# Side-chain changes in a minibinder against a DUF6378 domain-containing protein

Target, a DUF6378 domain-containing protein: MSQDILEEAAEILNGDRREAYGGVKQSFSNLSRMWTLILGHDVTPSQVCLCMIGLKITREINCHKRDNLVDLAGYSKLLSMLEGDEDIPHVGPATTEDRNT

Starting minibinder, 72 residues: MSRFALMMRLAERQLAGDPLVDADEIYKVAAEIISERTGVPVAEVAAEFRRLFPGGSPDEAFDAAREYLRRQ

Co-folded model of the target and the binder:
Amino acid sequence: MSQDILEEAAEILNGDRREAYGGVKQSFSNLSRMWTLILGHDVTPSQVCLCMIGLKITREINCHKRDNLVDLAGYSKLLSMLEGDEDIPHVGPATTEDRNT
Amino acid sequence: MSRFALMMRLAERQLAGDPLVDADEIYKVAAEIISERTGVPVAEVAAEFRRLFPGGSPDEAFDAAREYLRRQ
């Protein structure tokens, strides 16, 4: 039975890597510090994630692959984690509470 | 290796489940980056990193690279 891309992205994120959420923050911190050394300009962990999103968009424009969309969904969740968002329990239809960001 | 290729290689290895977290490896990669930026041979950069910050943590490796650049 096939999964949709949101379920597949969630499985990749929720495996052993989700249990190491602090480890995800630390590894993206290491990566952004490496990128800072390479570029000579401060780069944050969230900026690294945004660049990876941009790369996947470019690859999808060149040739559609389902895995690009799975990755984009996964990167969106990772960005939320890096920004410090809290998971909000879903209790009904979507609300408008985040319209100003 | 170009700067872009190195940036992407590090990011892609992390997403494949092999993030750069080992301090000795971080010292080595940081020395390679600084060597390319400064033209100093990598072995000389690596030796100076360990002289500046001989510890075994990722933070010390990054501190060594920052201090090296500050002195340039």
């Amino acid at each position: 039975m096939s999964q949709d891309i949101l379920e597949e992205a969630a499985e990749i994120l929720n495996g052993d890597r989700r249990e190491a959420y602090g480890g995800v923050k630390q590894s993206f911190s290491n990566l952004s510090r490496m990128w800072t050394l390479i570029l000579g300009h401060d780069v944050t962990p969230s900026q690294v994630c945004l660049c990876m999103i941009g790369l996947k968009i470019t690859r999808e424009i060149n040739c559609h692959k389902r895995d690009n969309l799975v990755d984009l969904a996964g990167y969106s969740k990772l960005l939320s984690m890096l920004e410090g968002d809290e998971d909000i329990p879903h209790v009904g239809p979507a609300t408008t509470e985040d319209r100003n960001t | 290796m170009s700067r872009f290729a190195l940036m992407m290689r590090l990011a892609e290895r992390q997403l494949a489940g092999d993030p750069l977290v080992d301090a000795d490896e971080i010292y080595k990669v940081a020395a390679e980056i600084i060597s390319e930026r400064t033209g100093v041979p990598v072995a000389e950069v690596a030796a100076e990193f360990r002289r500046l910050f001989p510890g075994g943590s990722p933070d010390e490796a990054f501190d060594a690279a920052r201090e090296y650049l500050r002195r340039q």

The site is largely helical. Target residues L31, M34, W35, L37 and I38 form a hydrophobic surface, bordered by polar S27, N30 and R33, while M52, L55, R59 and Y75 extend it to one side. The binder meets it with helices 1, 2 and 4 and the loop after helix 1.

All structures and outcomes here are computed, not measured. Each design is compared with its parent, the best design up to that point. Residues belong to the binder unless assigned to the target.

## 1. L15F/I26F

L15, in helix 1, rests against target M52 and Y75, and I26, in helix 2, against target M34. For this variant, predicted binding deteriorates. F15 keeps target Y75, trades M52 for I12, F28, D71 and G74, and F26 stays on target M34. Loop residue L20 loses its contacts, suggesting that the added bulk displaces the loop.

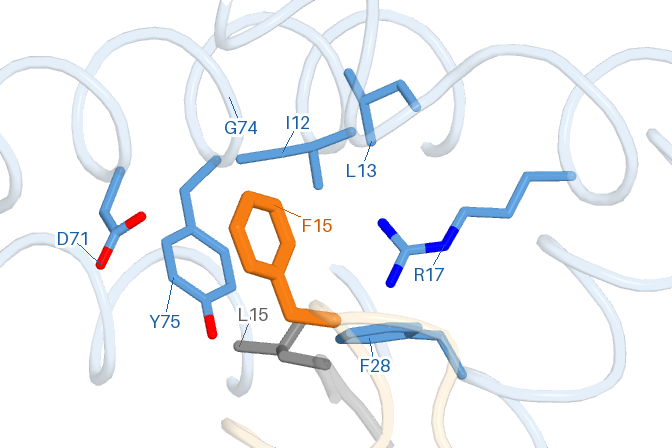
L15F near target F28, D71 and Y75, with the old side chain gray, the new one orange and target residues blue. In every panel, a dashed line is a polar contact in that particular model; the text counts only contacts that most of the models share.

## 2. Q14S/P19T

Q14, in helix 1, hydrogen-bonds to target S27 and lies against F28 and L31 there; P19, in the loop, also touches target S27. When both are replaced, contact with the target should weaken. S14 retains only target F28, T19 merely grazes the surface, and L20 again loses its contacts. Serine is probably too short to fill this space.

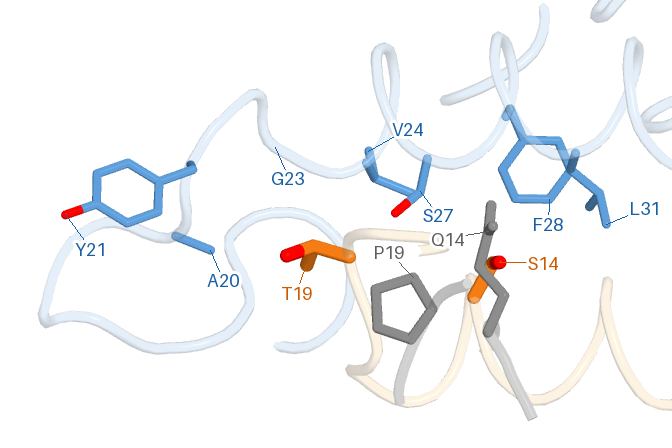
Q14S/P19T beside target S27, F28 and L31.

## 3. L10W/Q14H/I33M

L10, in helix 1, touches target M34, Q14 bonds to target S27, and I33, in helix 2, covers target L37 and I38. The probable effect is an impairment. W10 and H14 preserve their predecessors' contacts, but M33 gives up target L37, and E12 loses its salt bridge to target R59. The larger side chains may shift the binder slightly.

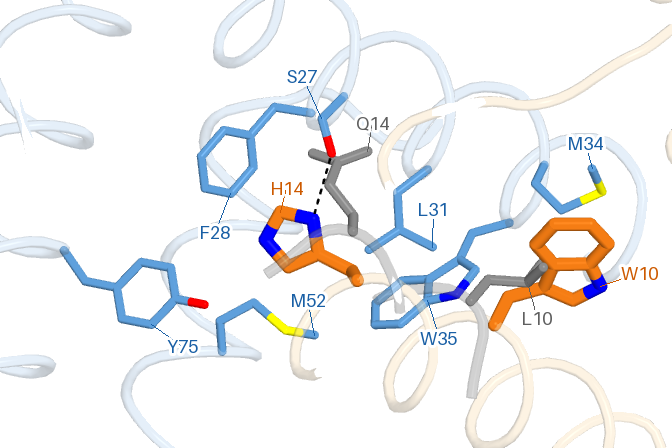
Q14H and L10W near target S27, F28, L31 and M34.

## 4. R3G/L10Q/L20G

R3, in helix 1, leans on target I38. L10 and L20 both touch target M34, and the L20 backbone bonds to target N30. Predicted affinity falls far below the parent's, and no reliable bound structure emerges. Removing two side chains and making a third polar plausibly strips too much cover from the hydrophobic surface.

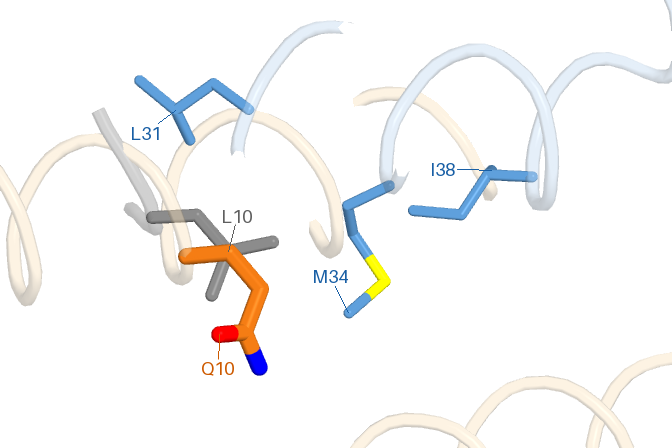
L10Q with target L31, M34 and I38.

## 5. I33V/F62V

I33 covers target L37 and I38, while F62, in helix 4, spans target N30, R33, M34 and L37. This pair is predicted to disfavor binding strongly, leaving the binder's placement uncertain. Both replacements remain hydrophobic but are smaller, so lost packing around target L37 is a likely cause.

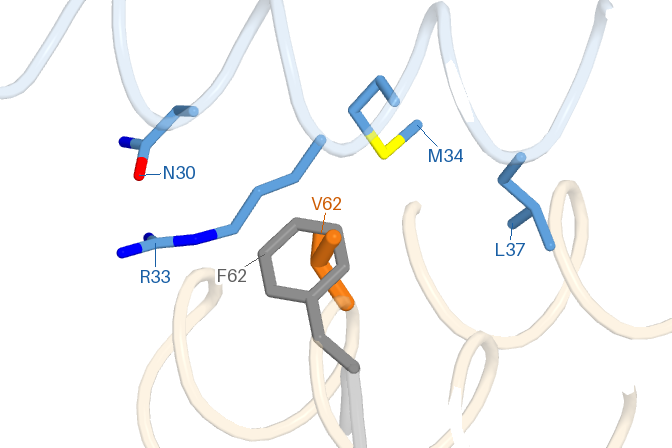
F62V with target N30, R33, M34 and L37.

## 6. L6M/I33K/R37Y

L6, in helix 1, and I33 both contact target I38; R37, in helix 2, bonds to the backbone of target L37. Binding probably deteriorates sharply, and the complex cannot be modelled with confidence. Lysine would put a charge against hydrophobic residues, and tyrosine may not reproduce arginine's bond, though neither effect is isolated.

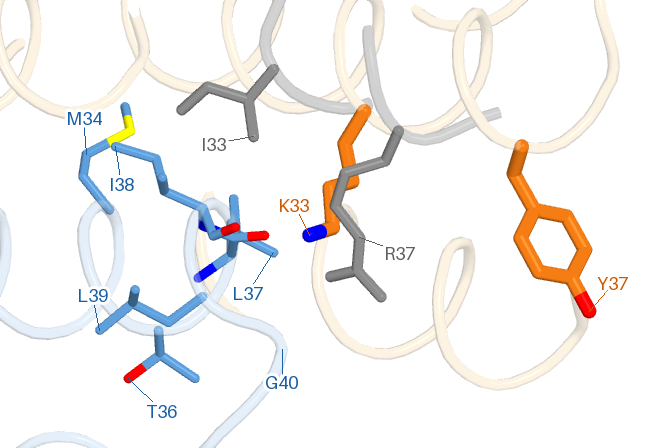
I33K/R37Y laid onto the parent's pose, beside target L37 and I38.

## 7. R3M/V21N/L69Y

R3 touches target I38, loop residue V21 touches target S27, and L69, in helix 4, only brushes target L37. With these changes, contact should weaken greatly. No dependable pose remains, and the modest contacts of the original residues do not explain so large a loss.

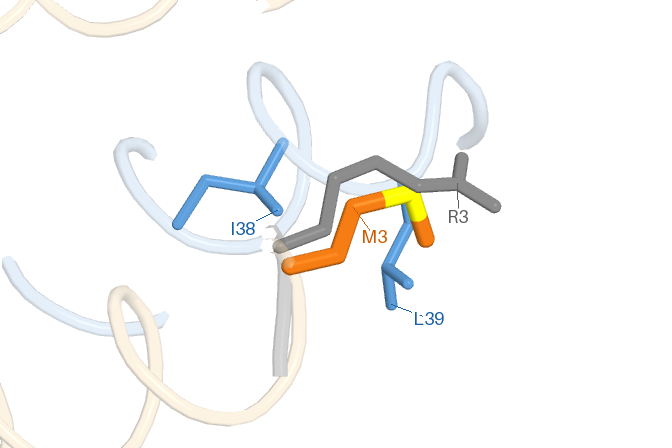
R3M next to target I38 and L39.

## 8. A30E/I34S/D59Y

A30 and I34, in helix 2, lie just within reach of target L37, while D59, in helix 4, forms a salt bridge with target R33. The result is a probable severe impairment, with no trustworthy arrangement of the chains. Tyrosine cannot keep the charge pair, and the polar replacements in helix 2 may disturb the binder's own packing.

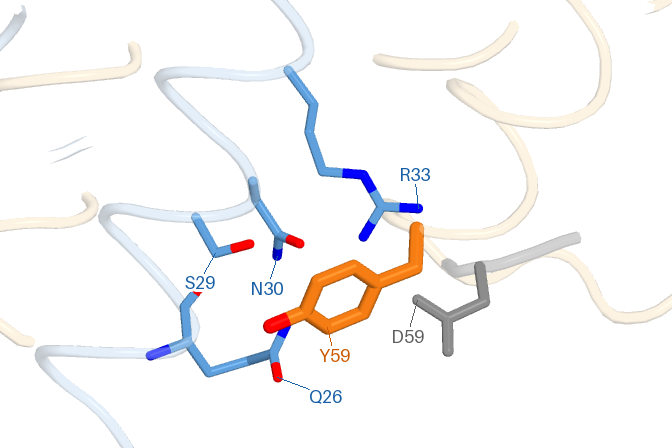
D59Y laid onto the parent's pose, near target N30 and R33.

## 9. R3I/M7G/L15Q

R3 contacts target I38, and L15 target M52 and Y75. M7, in helix 1, nestles among target W35, I38 and L39, with a backbone hydrogen bond to that tryptophan. Expected affinity drops steeply, and docking becomes uncertain. Glycine at position 7 is a plausible contributor, since it removes a well-packed side chain and tends to destabilize helices.

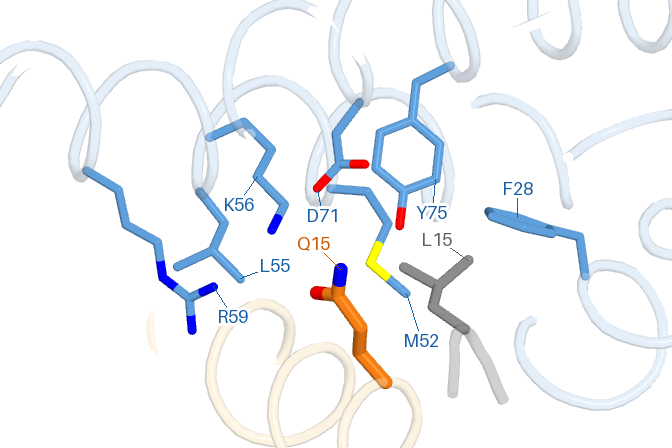
L15Q among target M52, K56, R59 and Y75.

## 10. M7Y/I26Q

M7 sits among target W35, I38 and L39, and I26 rests on target M34. In the prediction, these changes heavily disfavor binding and yield no credible complex. A rigid tyrosine may fit poorly where flexible methionine lay, while glutamine brings a polar group toward target M34.

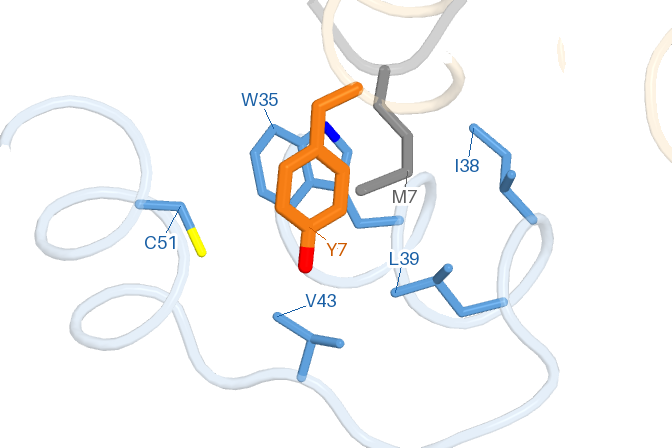
M7Y laid onto the parent's pose, against target W35, I38 and L39.

## 11. Q14F/L15E/P19D

Q14 contacts target S27, F28 and L31, L15 touches target M52 and Y75, and P19 meets target S27. For this variant, binding probably improves greatly, and it becomes the parent.

F14 keeps the same three neighbors without the hydrogen bond. E15 forms salt bridges with target K56 and R59 and a hydrogen bond to target Y75, despite the nearby negative charge of target D71. The D19 backbone bonds to target N30, while L20 loses its contacts. The gain likely reflects better-matched chemistry, with a ring against hydrophobic residues and an acid beside basic ones, although the three changes are not tested separately.

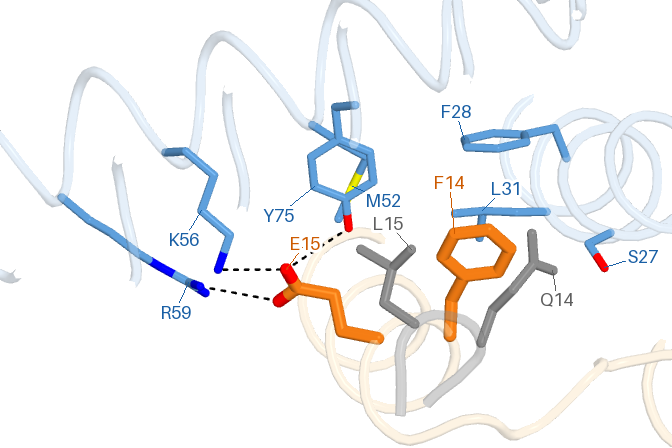
L15E and Q14F with target F28, L31, K56, R59 and Y75.

## 12. L10Y/A11L/F62A

L10 touches target M34, and A11, also in helix 1, touches target M52. In the new parent, F62 lies on target R33, T36 and L37. When these changes are applied, contact should weaken. Y10 adds target I38 and L11 adds target W35, but A62 keeps only target R33, and E15 loses its bond to target Y75. The extra packing on helix 1 apparently cannot offset these losses.

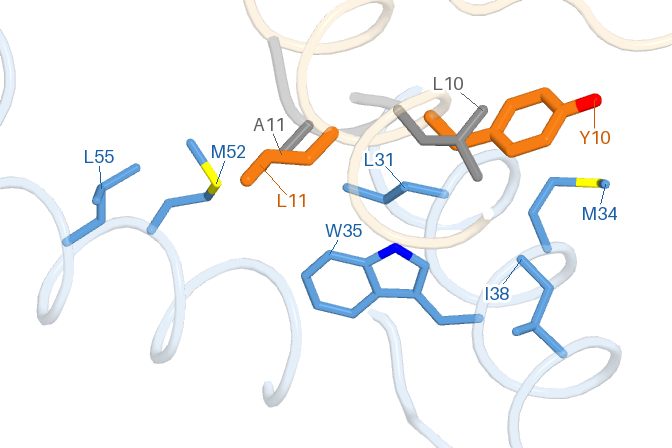
A11L and L10Y near target M34, W35, I38 and M52.

## 13. F14M/E25N/F62S

F14 covers target S27, F28 and L31, E25 in helix 2 skims target M34, and F62 covers target R33, T36 and L37. A major impairment is probable, and the binder finds no well-defined position. Losing two aromatic rings at separate parts of the interface is the likeliest explanation.

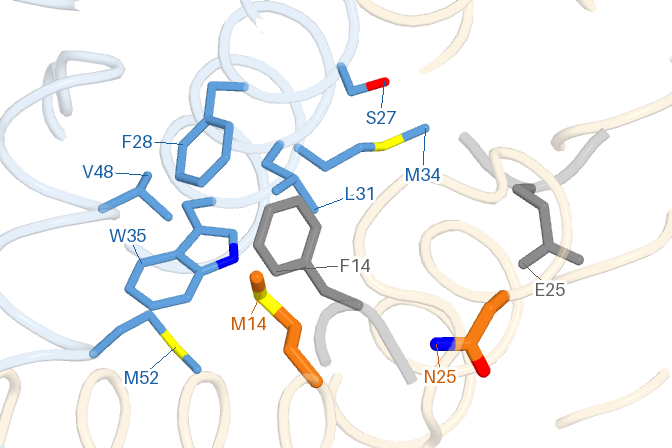
F14M and E25N with target S27, F28, L31 and M34.

## 14. E15K/A65G

E15 pairs with target K56 and R59 and bonds to target Y75; A65, in helix 4, touches target L37. Computed affinity falls far below the parent's. K15 loses those interactions and places a positive charge near target K56, while G65 scarcely reaches target L37. Charge reversal probably matters, though glycine may also loosen helix 4.

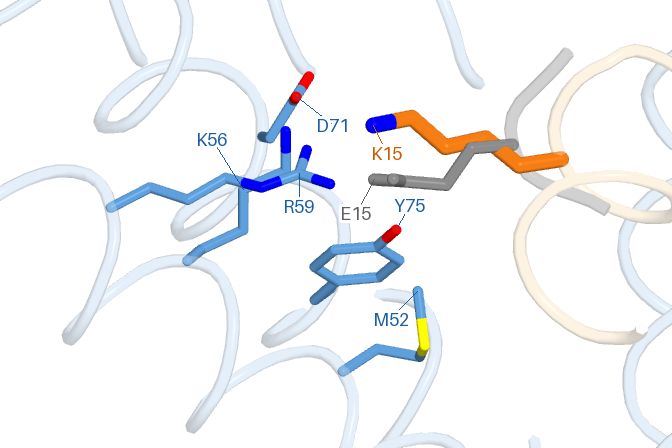
E15K facing target K56, R59 and Y75.

## 15. L10V/D19P

L10 rests on target M34, and the D19 backbone bonds to target N30. This pair is predicted to favor binding, and the design becomes the parent.

V10 touches both L31 and M34 of the target. P19, restoring the starting residue, keeps the backbone bond and adds target Y21. A11 gains target L31, and F14 gains target V24 and a backbone bond to target R18. The shorter valine may let helix 1 settle closer, while proline may steady the loop.

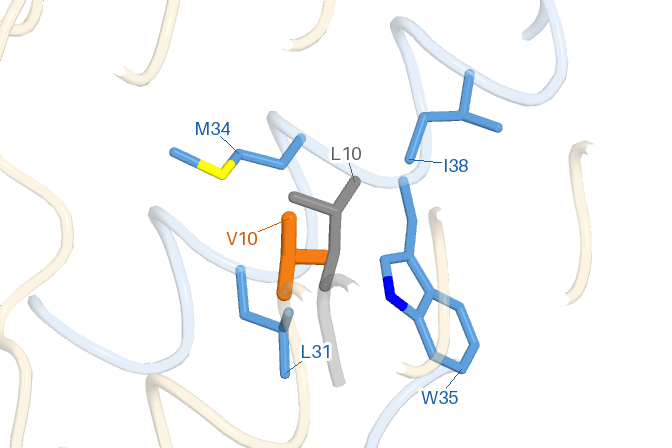
L10V against target L31 and M34.

## 16. V10M/A65F

V10 contacts target L31 and M34, and A65 contacts target L37. For this variant, binding probably deteriorates markedly. M10 exchanges target L31 for I38, and F65 gains no new partner. A11 loses target L31 and F14 loses target V24, suggesting that the added bulk undoes the close seating of helix 1.

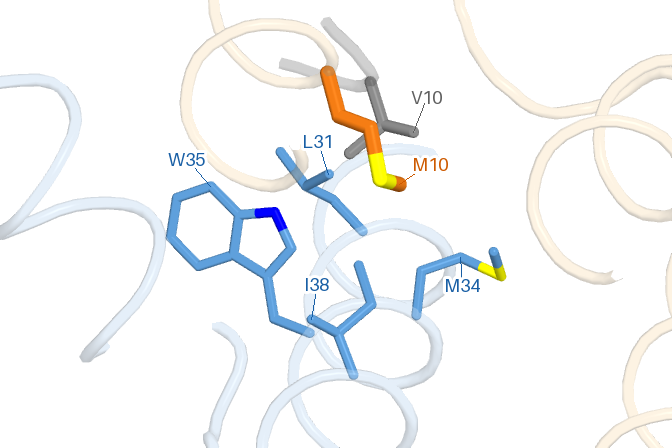
V10M with target L31, M34 and I38.

## What the predictions favor

Design 15 is the best overall. It carries L10V/Q14F/L15E relative to the start and is predicted to bind far better, with a confidently modelled interface.

Its sequence: MSRFALMMRVAERFEAGDPLVDADEIYKVAAEIISERTGVPVAEVAAEFRRLFPGGSPDEAFDAAREYLRRQ

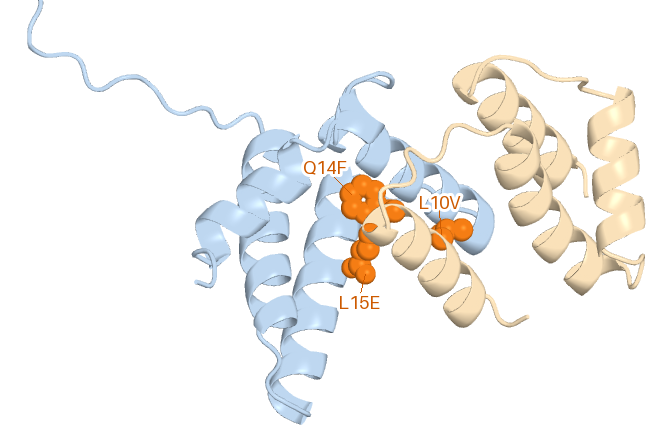
The final complex, with the target pale blue, the binder pale orange and side chains that differ from the start as orange spheres.

Because every design combines changes, preferences at single positions remain inferences. On helix 1, the predictions favor methionine at 7 against target W35, I38 and L39, a compact hydrophobic residue at 10 over target L31 and M34, and phenylalanine at 14 beside target F28. Position 15 suits an acid that can reach target K56 and Y75.

Elsewhere, the favored design keeps P19 and L20, whose backbones bond to target N30, and I33 against target I38. On helix 4 it retains D59, paired with target R33, the broad ring of F62, and a small alanine at 65 against target L37.

The predictions argue against bulky residues at 10, a positive charge at 15, smaller side chains at 62, glycine in the contacting helices, and polar replacements over the target's hydrophobic M34, L37 and I38.